Our target was the N-terminal MTTase domain of RimO, the ribosomal protein uS12 methylthiotransferase, from Shewanella sp.

Target sequence: NRIGFVSLGCPKNLVDSERILTQLRIDGYEVTNSYDNADLVIVNTCGFIDAAVEESLDAVREALEENGKVIVTGCLGAKENQIREVHPDVLEITGPHSYEAVLKHVHKYVP

Starting antibody Fv, with VH and VL each numbered sequentially: VH: QVQLVQSGAEVKKPGASVKVSCKASGYTFTSHGMHWVRQAPGQGLEWMGYINLNNGATSYHQNFKDRVTMTRDTSISTAYMELSRLRSDDTAVYYCARKPSKKSYYYLMDIWGQGTTVTVSS VL: DIVMSQSPSSLSASVGDRVTITCKSSQSLKSPYSKKNYLAWYQQKPGKSPKLLIYWASSRASGVPDRFSGSGSGTDFTLTISSLQPEDFATYYCQQAYRGATFGQGTKLEIK

Modelled complex:
Amino acid sequence: NRIGFVSLGCPKNLVDSERILTQLRIDGYEVTNSYDNADLVIVNTCGFIDAAVEESLDAVREALEENGKVIVTGCLGAKENQIREVHPDVLEITGPHSYEAVLKHVHKYVP
Amino acid sequence: QVQLVQSGAEVKKPGASVKVSCKASGYTFTSHGMHWVRQAPGQGLEWMGYINLNNGATSYHQNFKDRVTMTRDTSISTAYMELSRLRSDDTAVYYCARKPSKKSYYYLMDIWGQGTTVTVSS
Amino acid sequence: DIVMSQSPSSLSASVGDRVTITCKSSQSLKSPYSKKNYLAWYQQKPGKSPKLLIYWASSRASGVPDRFSGSGSGTDFTLTISSLQPEDFATYYCQQAYRGATFGQGTKLEIK
């Protein structure tokens, strides 16, 4: 019941990050900002510029390698094929402003 | 006793397709992914792609993306790689190689099949 | 693709020798986030499939003898066999695992 949350520095991610974190704590999950010792990792991505896309894909790769159970959300998440082709092991991919879907996925994989 | 056993050697003509199988035993098949790597005669190793054996999602190297298809049948713990529109320079040994399941980096390959020789000649 | 270059292409050595094989990548394999180096080494004997030796640049895979060690960081990596045994004749490949998978061209190690 520990959830890792990694938010990349994109202005559009701040509100969704706060909503996700708040609801996770209300639902009784312990939240950490690292990959280690988490039951699931959420990577809140940024796809605004090419450099942010690369950074987002690198963060997803590291989360997969350090944890293995990864949900992707945020701006790059709107381009599921782009992410899935690079990282087929990601459990779920959701677009920006879909915090309810993220929470639903967390409950599915960490009941 | 973990092993990957591949299908036998194939001889094909240019333009044909080949489908190589890789049967896993000794572990939970869907807990691991599968890579495919080939090695032309006297040459080094060339990564072709990866399949998540639980959900079937794939990632292919750009050089093969238009010609390769990776699939699996979880009921018989078998992965497949099919390469179409074969050319003579596709002559190689084709290997399946398992991704470790826990805290390992994505492109690591811990257990390899014995290899399948595919010869493409006119 | 990240290009991997191995040196030497081949070498001859006697049982008991210390052997060093180097591997260079065209870009850094060290993650700025985890600080880990995404470099593996494989051993391939004639007619056989490759066998994983080293991962994360320096971690030995299960069942690999202590005489095999890996070192290096960033773009420069080394595989060392501290006391060569007869069964160590093989071709050795490095592999980057940072952006896809790319193998070096191999180093053939021959006895004597």

Nothing here was measured: every structure and every effect on binding was a computer prediction.

## Round 1

We began with VH asparagine 52 to alanine and VL serine 34 to histidine. The asparagine hydrogen-bonded to target Asp89; the serine grazed target Glu62 and Glu66. When these changes entered the starting design, our first reference, predicted binding weakened. No reliable pose emerged, though alanine could not have kept that side-chain bond.

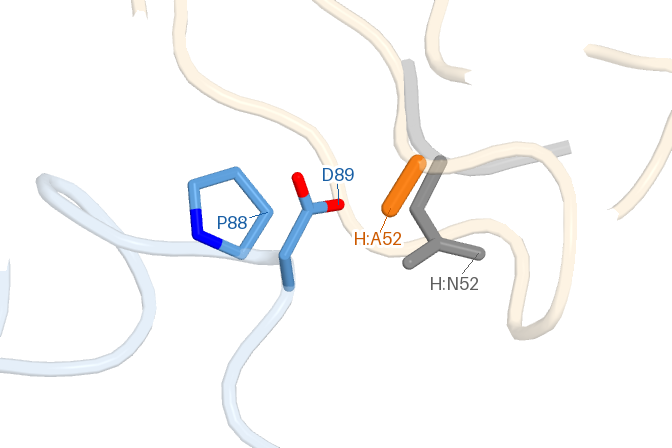
VH asparagine 52 to alanine near target Pro88 and Asp89, with the old side chain gray, the new orange and the target blue. Throughout, dashed lines are the polar contacts of just the one model drawn; only those that persist from model to model count as bonds in the text.

## Round 2

Next came VH alanine 57 to isoleucine and VL arginine 99 to tyrosine. The alanine rested against target Arg84 and Pro88; the arginine formed salt bridges with target Glu54 and Asp58, near the similarly charged Arg61. The computed verdict was severe impairment. Lost charge pairing may have contributed, but there was no dependable pose to check.

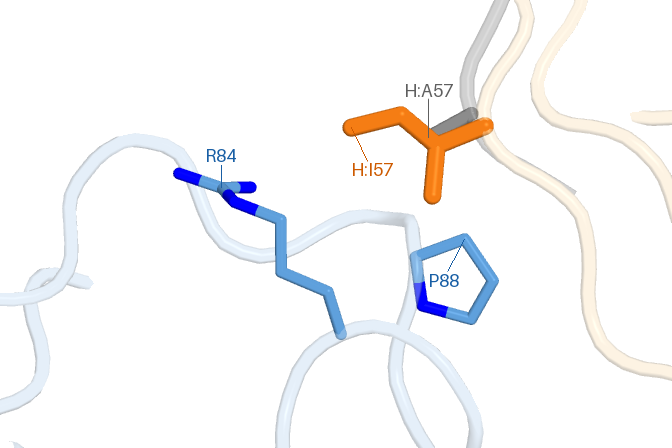
VH alanine 57 to isoleucine near target Arg84 and Pro88.

## Round 3

VL arginine 99 to tyrosine returned with VH lysine 103 to glycine, serine 104 to glutamine and tyrosine 106 to proline. VH Tyr106 lay against target Glu65, Pro88 and Asp89, its backbone bonding to Glu65; the lysine and serine made only glancing contact. What this did, basically, was sharply reduce predicted binding, leaving no trustworthy pose or identifiable culprit.

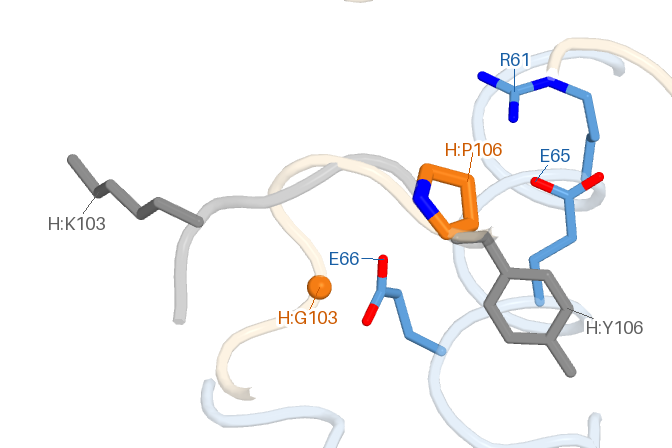
VH tyrosine 106 to proline and lysine 103 to glycine, superimposed near target Arg61, Glu65 and Glu66.

## Round 4

VH serine 104 to glycine, at the edge of target Glu65, accompanied VL arginine 99 to isoleucine, beside target Glu54 and Asp58. Given these, the binder was expected to bind far worse. Its placement was too uncertain to show why.

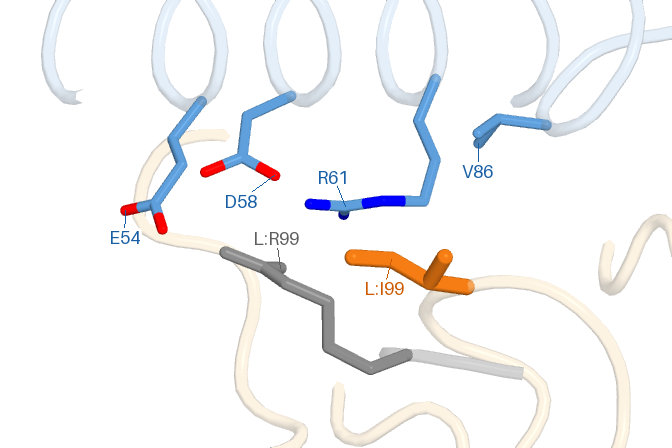
VL arginine 99 to isoleucine near target Glu54, Asp58, Arg61 and Val86.

## Round 5

VH lysine 99 to threonine replaced a residue skimming target Asp89, while VL arginine 99 to tyrosine again replaced the salt-bridging arginine. Predicted binding afterwards: greatly reduced. No pose was convincing, but shedding positive charge plausibly hurt against this acidic surface.

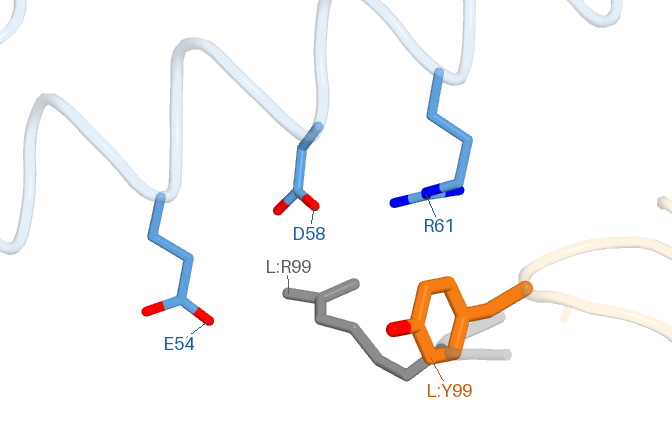
VL arginine 99 to tyrosine near target Glu54, Asp58 and Arg61.

## Round 6

VL serine 34 to threonine, beside target Glu62 and Glu66, came with VL arginine 99 to isoleucine, beside target Glu54 and Asp58. When both entered the reference, modelled binding weakened greatly, again without interpretable contacts.

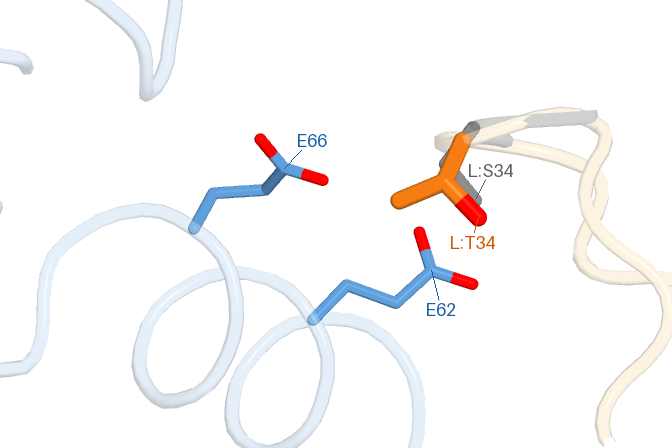
VL serine 34 to threonine near target Glu62 and Glu66.

## Round 7

Then came VH lysine 103 to arginine and VL lysine 36 to arginine. The former lysine brushed target Asp36, Glu65 and Glu66; the latter paired with Glu66. The predicted verdict was impairment. VH Arg103 bonded to the target backbone at Glu66 and Asn67, and VL Arg36 kept its pairing. Salt bridges to target Glu85 and Glu54 disappeared elsewhere, perhaps outweighing the gains.

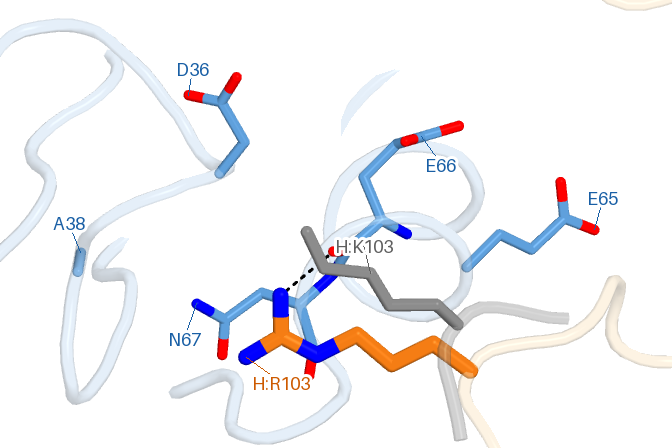
VH lysine 103 to arginine near target Asp36, Glu66 and Asn67.

## Round 8

This round combined VH serine 104 to glycine and tyrosine 106 to proline with VL serine 34 to threonine and arginine 99 to isoleucine. The serines were peripheral, but the tyrosine held target Glu65, Pro88 and Asp89, and the arginine Glu54 and Asp58. What this did, basically, was leave predicted binding as it was.

The binder shifted, and VH Lys99 and Lys103 found salt bridges to target Asp89 and Asp36, possibly compensating. All the changes from rounds 4 and 6 were present, so their cost apparently depended on context. The starting design remained the reference.

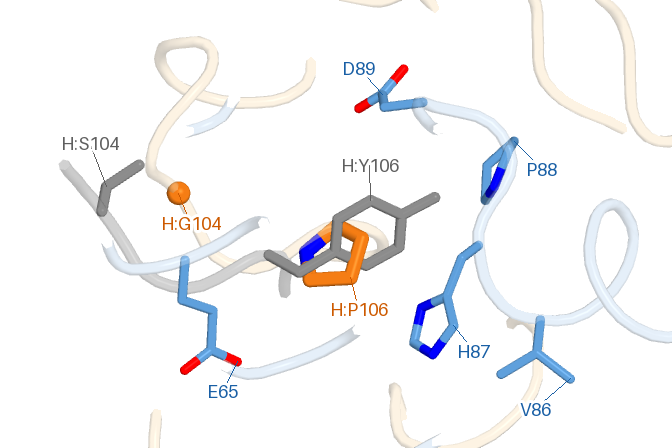
VH tyrosine 106 to proline and serine 104 to glycine near target Glu65, Pro88 and Asp89.

## Round 9

Next were VH tyrosine 105 to proline and VL tyrosine 33 to arginine. The VH tyrosine leaned on target Glu65; the VL tyrosine touched target Glu62 and hydrogen-bonded to Glu55. Given these, the binder was predicted to bind far better, and became the reference.

VL Arg33 formed a salt bridge with target Glu62, lay along Asp58 and Ala59, and bonded to Asp58 through its backbone. VH Pro105 hardly touched the target, but nearby VH Lys103 gained salt bridges to target Asp36 and Glu66. Arginine probably suited the acidic helix, while proline may have helped position its own loop.

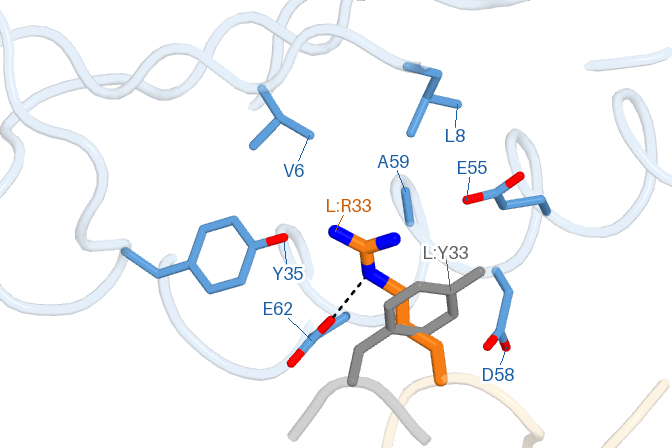
VL tyrosine 33 to arginine near target Glu55, Asp58, Ala59 and Glu62.

## Round 10

VL lysine 36 to arginine and arginine 99 to isoleucine altered the partners of target Glu66 and Glu54, respectively. Predicted binding afterwards: essentially unchanged, so neither was kept. The Glu66 bridge survived. VL Ile99 gave up the Glu54 bridge but also removed a positive charge near target Arg61, perhaps an even trade.

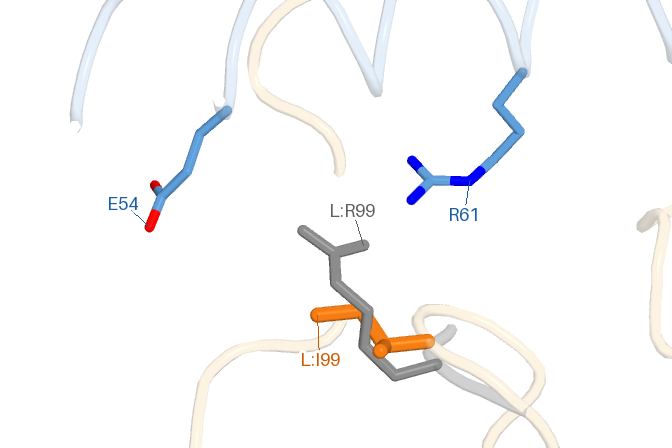
VL arginine 99 to isoleucine near target Glu54 and Arg61.

## Round 11

VH alanine 57 to isoleucine, against target Pro88, came with VL proline 32 to histidine, just reaching target Asp58. When these entered the reference, predicted binding weakened. VL His32 made a backbone bond to Asp58, but hydrogen bonds to target Glu85 and Glu65 went, as did the VL Lys36 salt bridge. The bulkier isoleucine made less contact, suggesting a poorer fit.

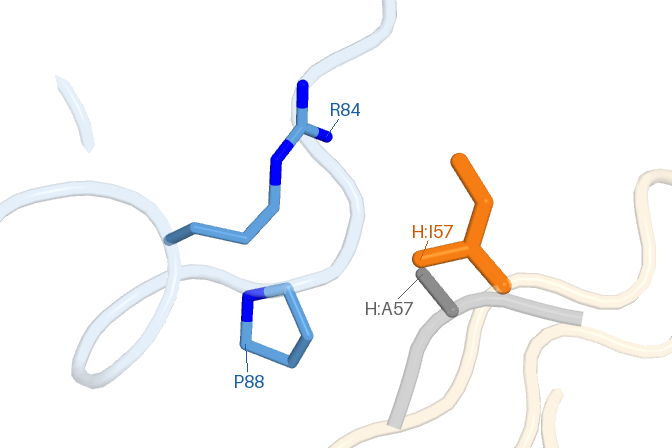
VH alanine 57 to isoleucine near target Arg84 and Pro88.

## Round 12

VH asparagine 55 to serine, at the fringe of target Pro88, joined VL arginine 99 to isoleucine, at the bridge to target Glu54. The computed verdict was no real change, and the reference stayed. Neither new residue made much contact, so both originals seemed dispensable here.

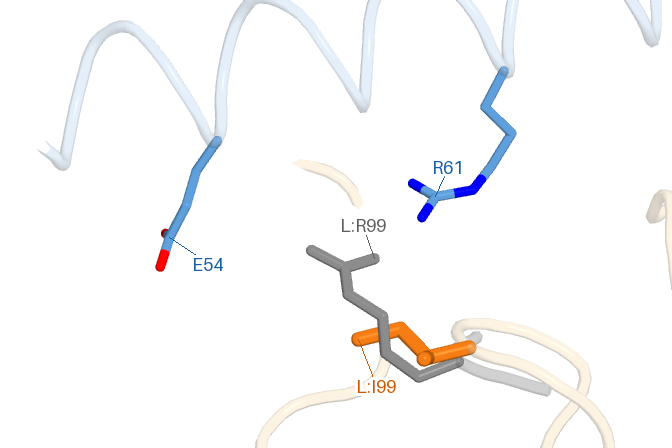
VL arginine 99 to isoleucine beside target Glu54 and Arg61.

## Round 13

VH leucine 53 to proline, lysine 103 to arginine and serine 104 to glycine arrived with VL serine 34 to threonine. Only the lysine had been firmly engaged, with target Asp36, Glu65 and Glu66. What these did, basically, was boost predicted binding slightly, giving a new reference.

VL Thr34 settled against target Glu62, and VL Ser31 regained a hydrogen bond to it, while VH Arg103 touched the target only loosely. A closer fit around Glu62 may have helped, but no change was isolated.

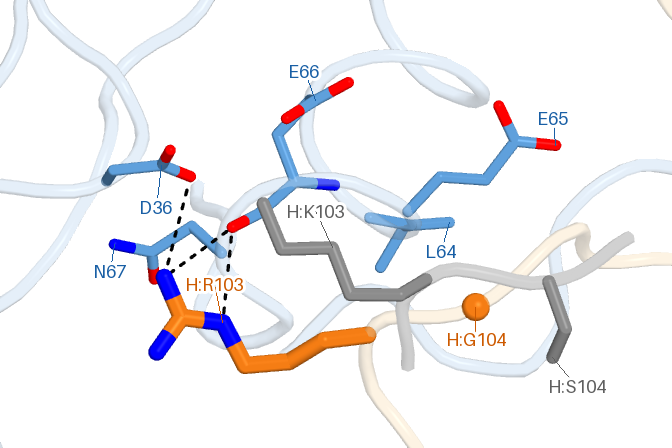
VH lysine 103 to arginine and serine 104 to glycine near target Asp36, Glu65 and Glu66.

## Round 14

VH proline 105 to tyrosine and VL arginine 33 to tyrosine restored the original residues. The proline grazed target Glu65; the arginine by now bridged target Glu55 and Glu62. Given the tyrosines, the binder was expected to bind far worse. No reliable pose remained, reinforcing round 9 without separating the pair.

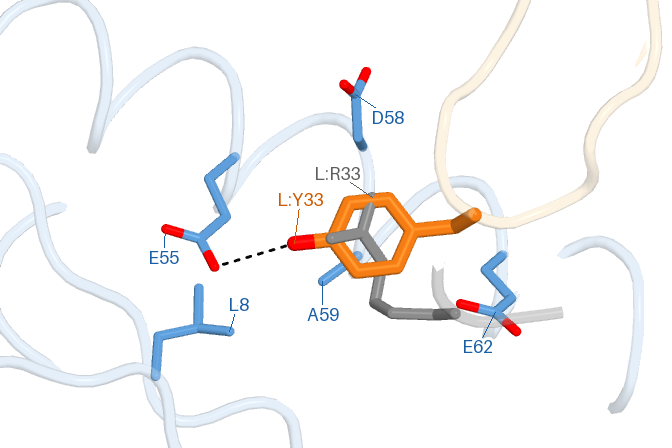
VL arginine 33 to tyrosine near target Glu55, Asp58 and Glu62.

## Round 15

VH tyrosine 107 to tryptophan accompanied VL arginine 99 to isoleucine. The tyrosine rested on target Arg61; the arginine paired with target Glu54 and Asp58. Predicted binding afterwards: slightly improved, and both changes joined the reference.

VH Trp107 lay against target Val86 and Pro88, while VL Ile99 made only faint contact. The larger ring plausibly suited that nonpolar patch, although it was never tried alone.

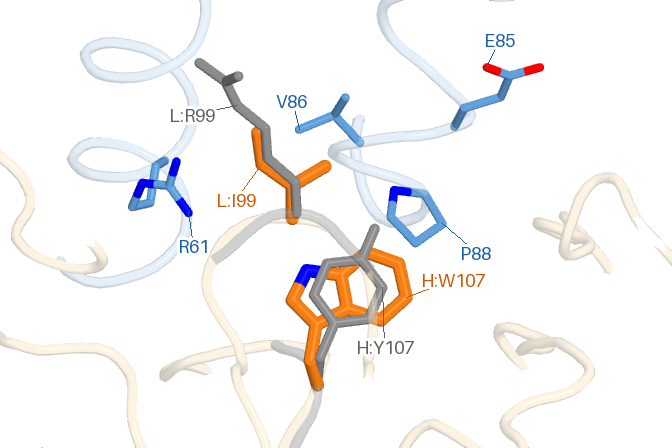
VH tyrosine 107 to tryptophan and VL arginine 99 to isoleucine, superimposed near target Arg61, Val86 and Pro88.

## Round 16

VH alanine 57 to methionine and proline 105 to leucine replaced light contacts, the first with target Arg84 and Pro88, the second with Glu65. When these entered the reference, modelled binding weakened. Neither larger side chain gained a firm contact, and packing on target Pro88 and Asp89 loosened elsewhere. Losing proline's rigidity may also have mattered.

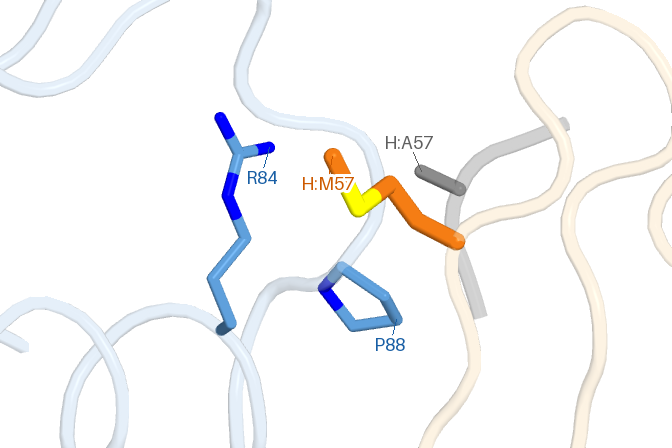
VH alanine 57 to methionine near target Arg84 and Pro88.

## Round 17

VL proline 32 to histidine and threonine 34 to arginine followed. The proline brushed target Asp58, and the threonine sat against Glu62. The predicted verdict was impairment. Yet VL Arg34 gained salt bridges to target Glu65 and Glu66, and VL His32 a backbone bond to Asp58. VL Arg33 lost its packing against target Glu62, but the contacts offered no clear explanation.

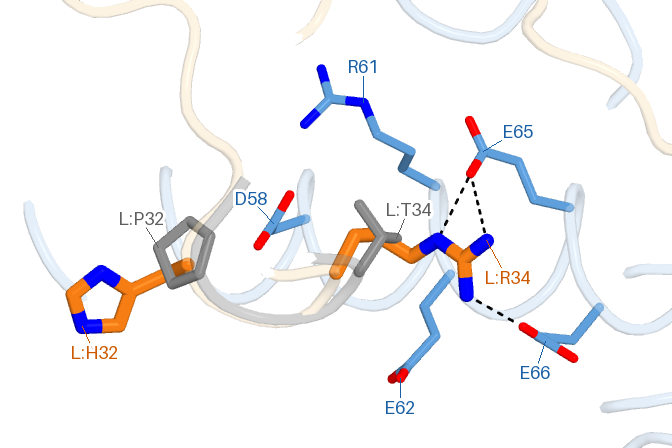
VL threonine 34 to arginine and proline 32 to histidine near target Asp58, Glu62, Glu65 and Glu66.

## Round 18

VL proline 32 to asparagine, beside target Asp58, came with VL tyrosine 98 to aspartate. The tyrosine lay against target Arg61 and bonded to it through its backbone. Given these, the binder was predicted to bind about the same, and neither was kept. VL Asp98 retained the backbone bond and exchanged packing for a salt bridge, perhaps of similar worth.

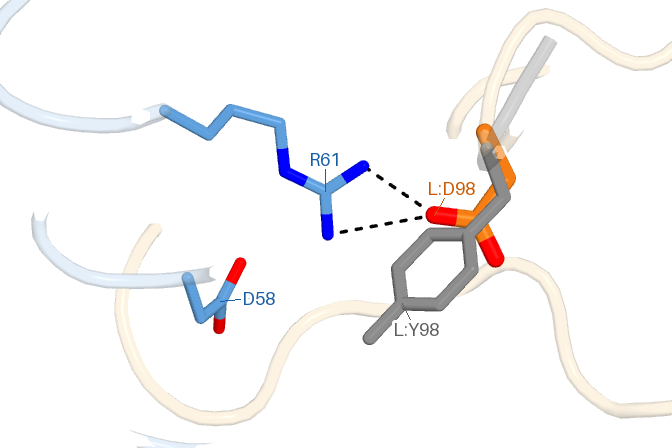
VL tyrosine 98 to aspartate near target Asp58 and Arg61.

## What the predictions favored

The best design came from round 15 and carried the changes of rounds 9, 13 and 15. It was predicted to bind far better than the start, with moderate confidence in its interface.

Its sequence: VH: QVQLVQSGAEVKKPGASVKVSCKASGYTFTSHGMHWVRQAPGQGLEWMGYINPNNGATSYHQNFKDRVTMTRDTSISTAYMELSRLRSDDTAVYYCARKPSKRGPYWLMDIWGQGTTVTVSS VL: DIVMSQSPSSLSASVGDRVTITCKSSQSLKSPRTKKNYLAWYQQKPGKSPKLLIYWASSRASGVPDRFSGSGSGTDFTLTISSLQPEDFATYYCQQAYIGATFGQGTKLEIK

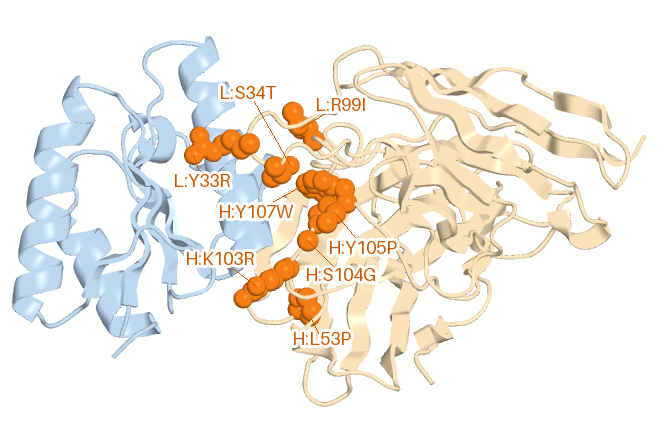
The final complex, with the target pale blue, the binder pale orange and changed side chains as orange spheres.

Along the target's acidic helix, the predictions favored VL Arg33 pairing with Glu55 and Glu62, introduced together with VH Pro105. Small polar VL Ser31 and Thr34 flanked the arginine, aromatic VL Tyr38 and Tyr98 covered target Arg61, and a positive side chain at VH 103 reached target Asp36.

Around target Val86 and Pro88, they favored aromatic rings: VH Tyr50, Tyr106 and Trp107. Polar partners completed that patch, with VH Tyr50 and Asn52 bonding to target Asp89, and VH Ser59 and Lys65 holding target Glu85.

They disfavored combinations containing bulk at VH 57, alanine at VH 52 or histidine at VL 32, or removing VH Pro105, although none of these was tested alone. Nor did they reward positive charge everywhere: VL Arg99 became dispensable, and extra salt bridges from VL Arg34 came with weaker predicted binding.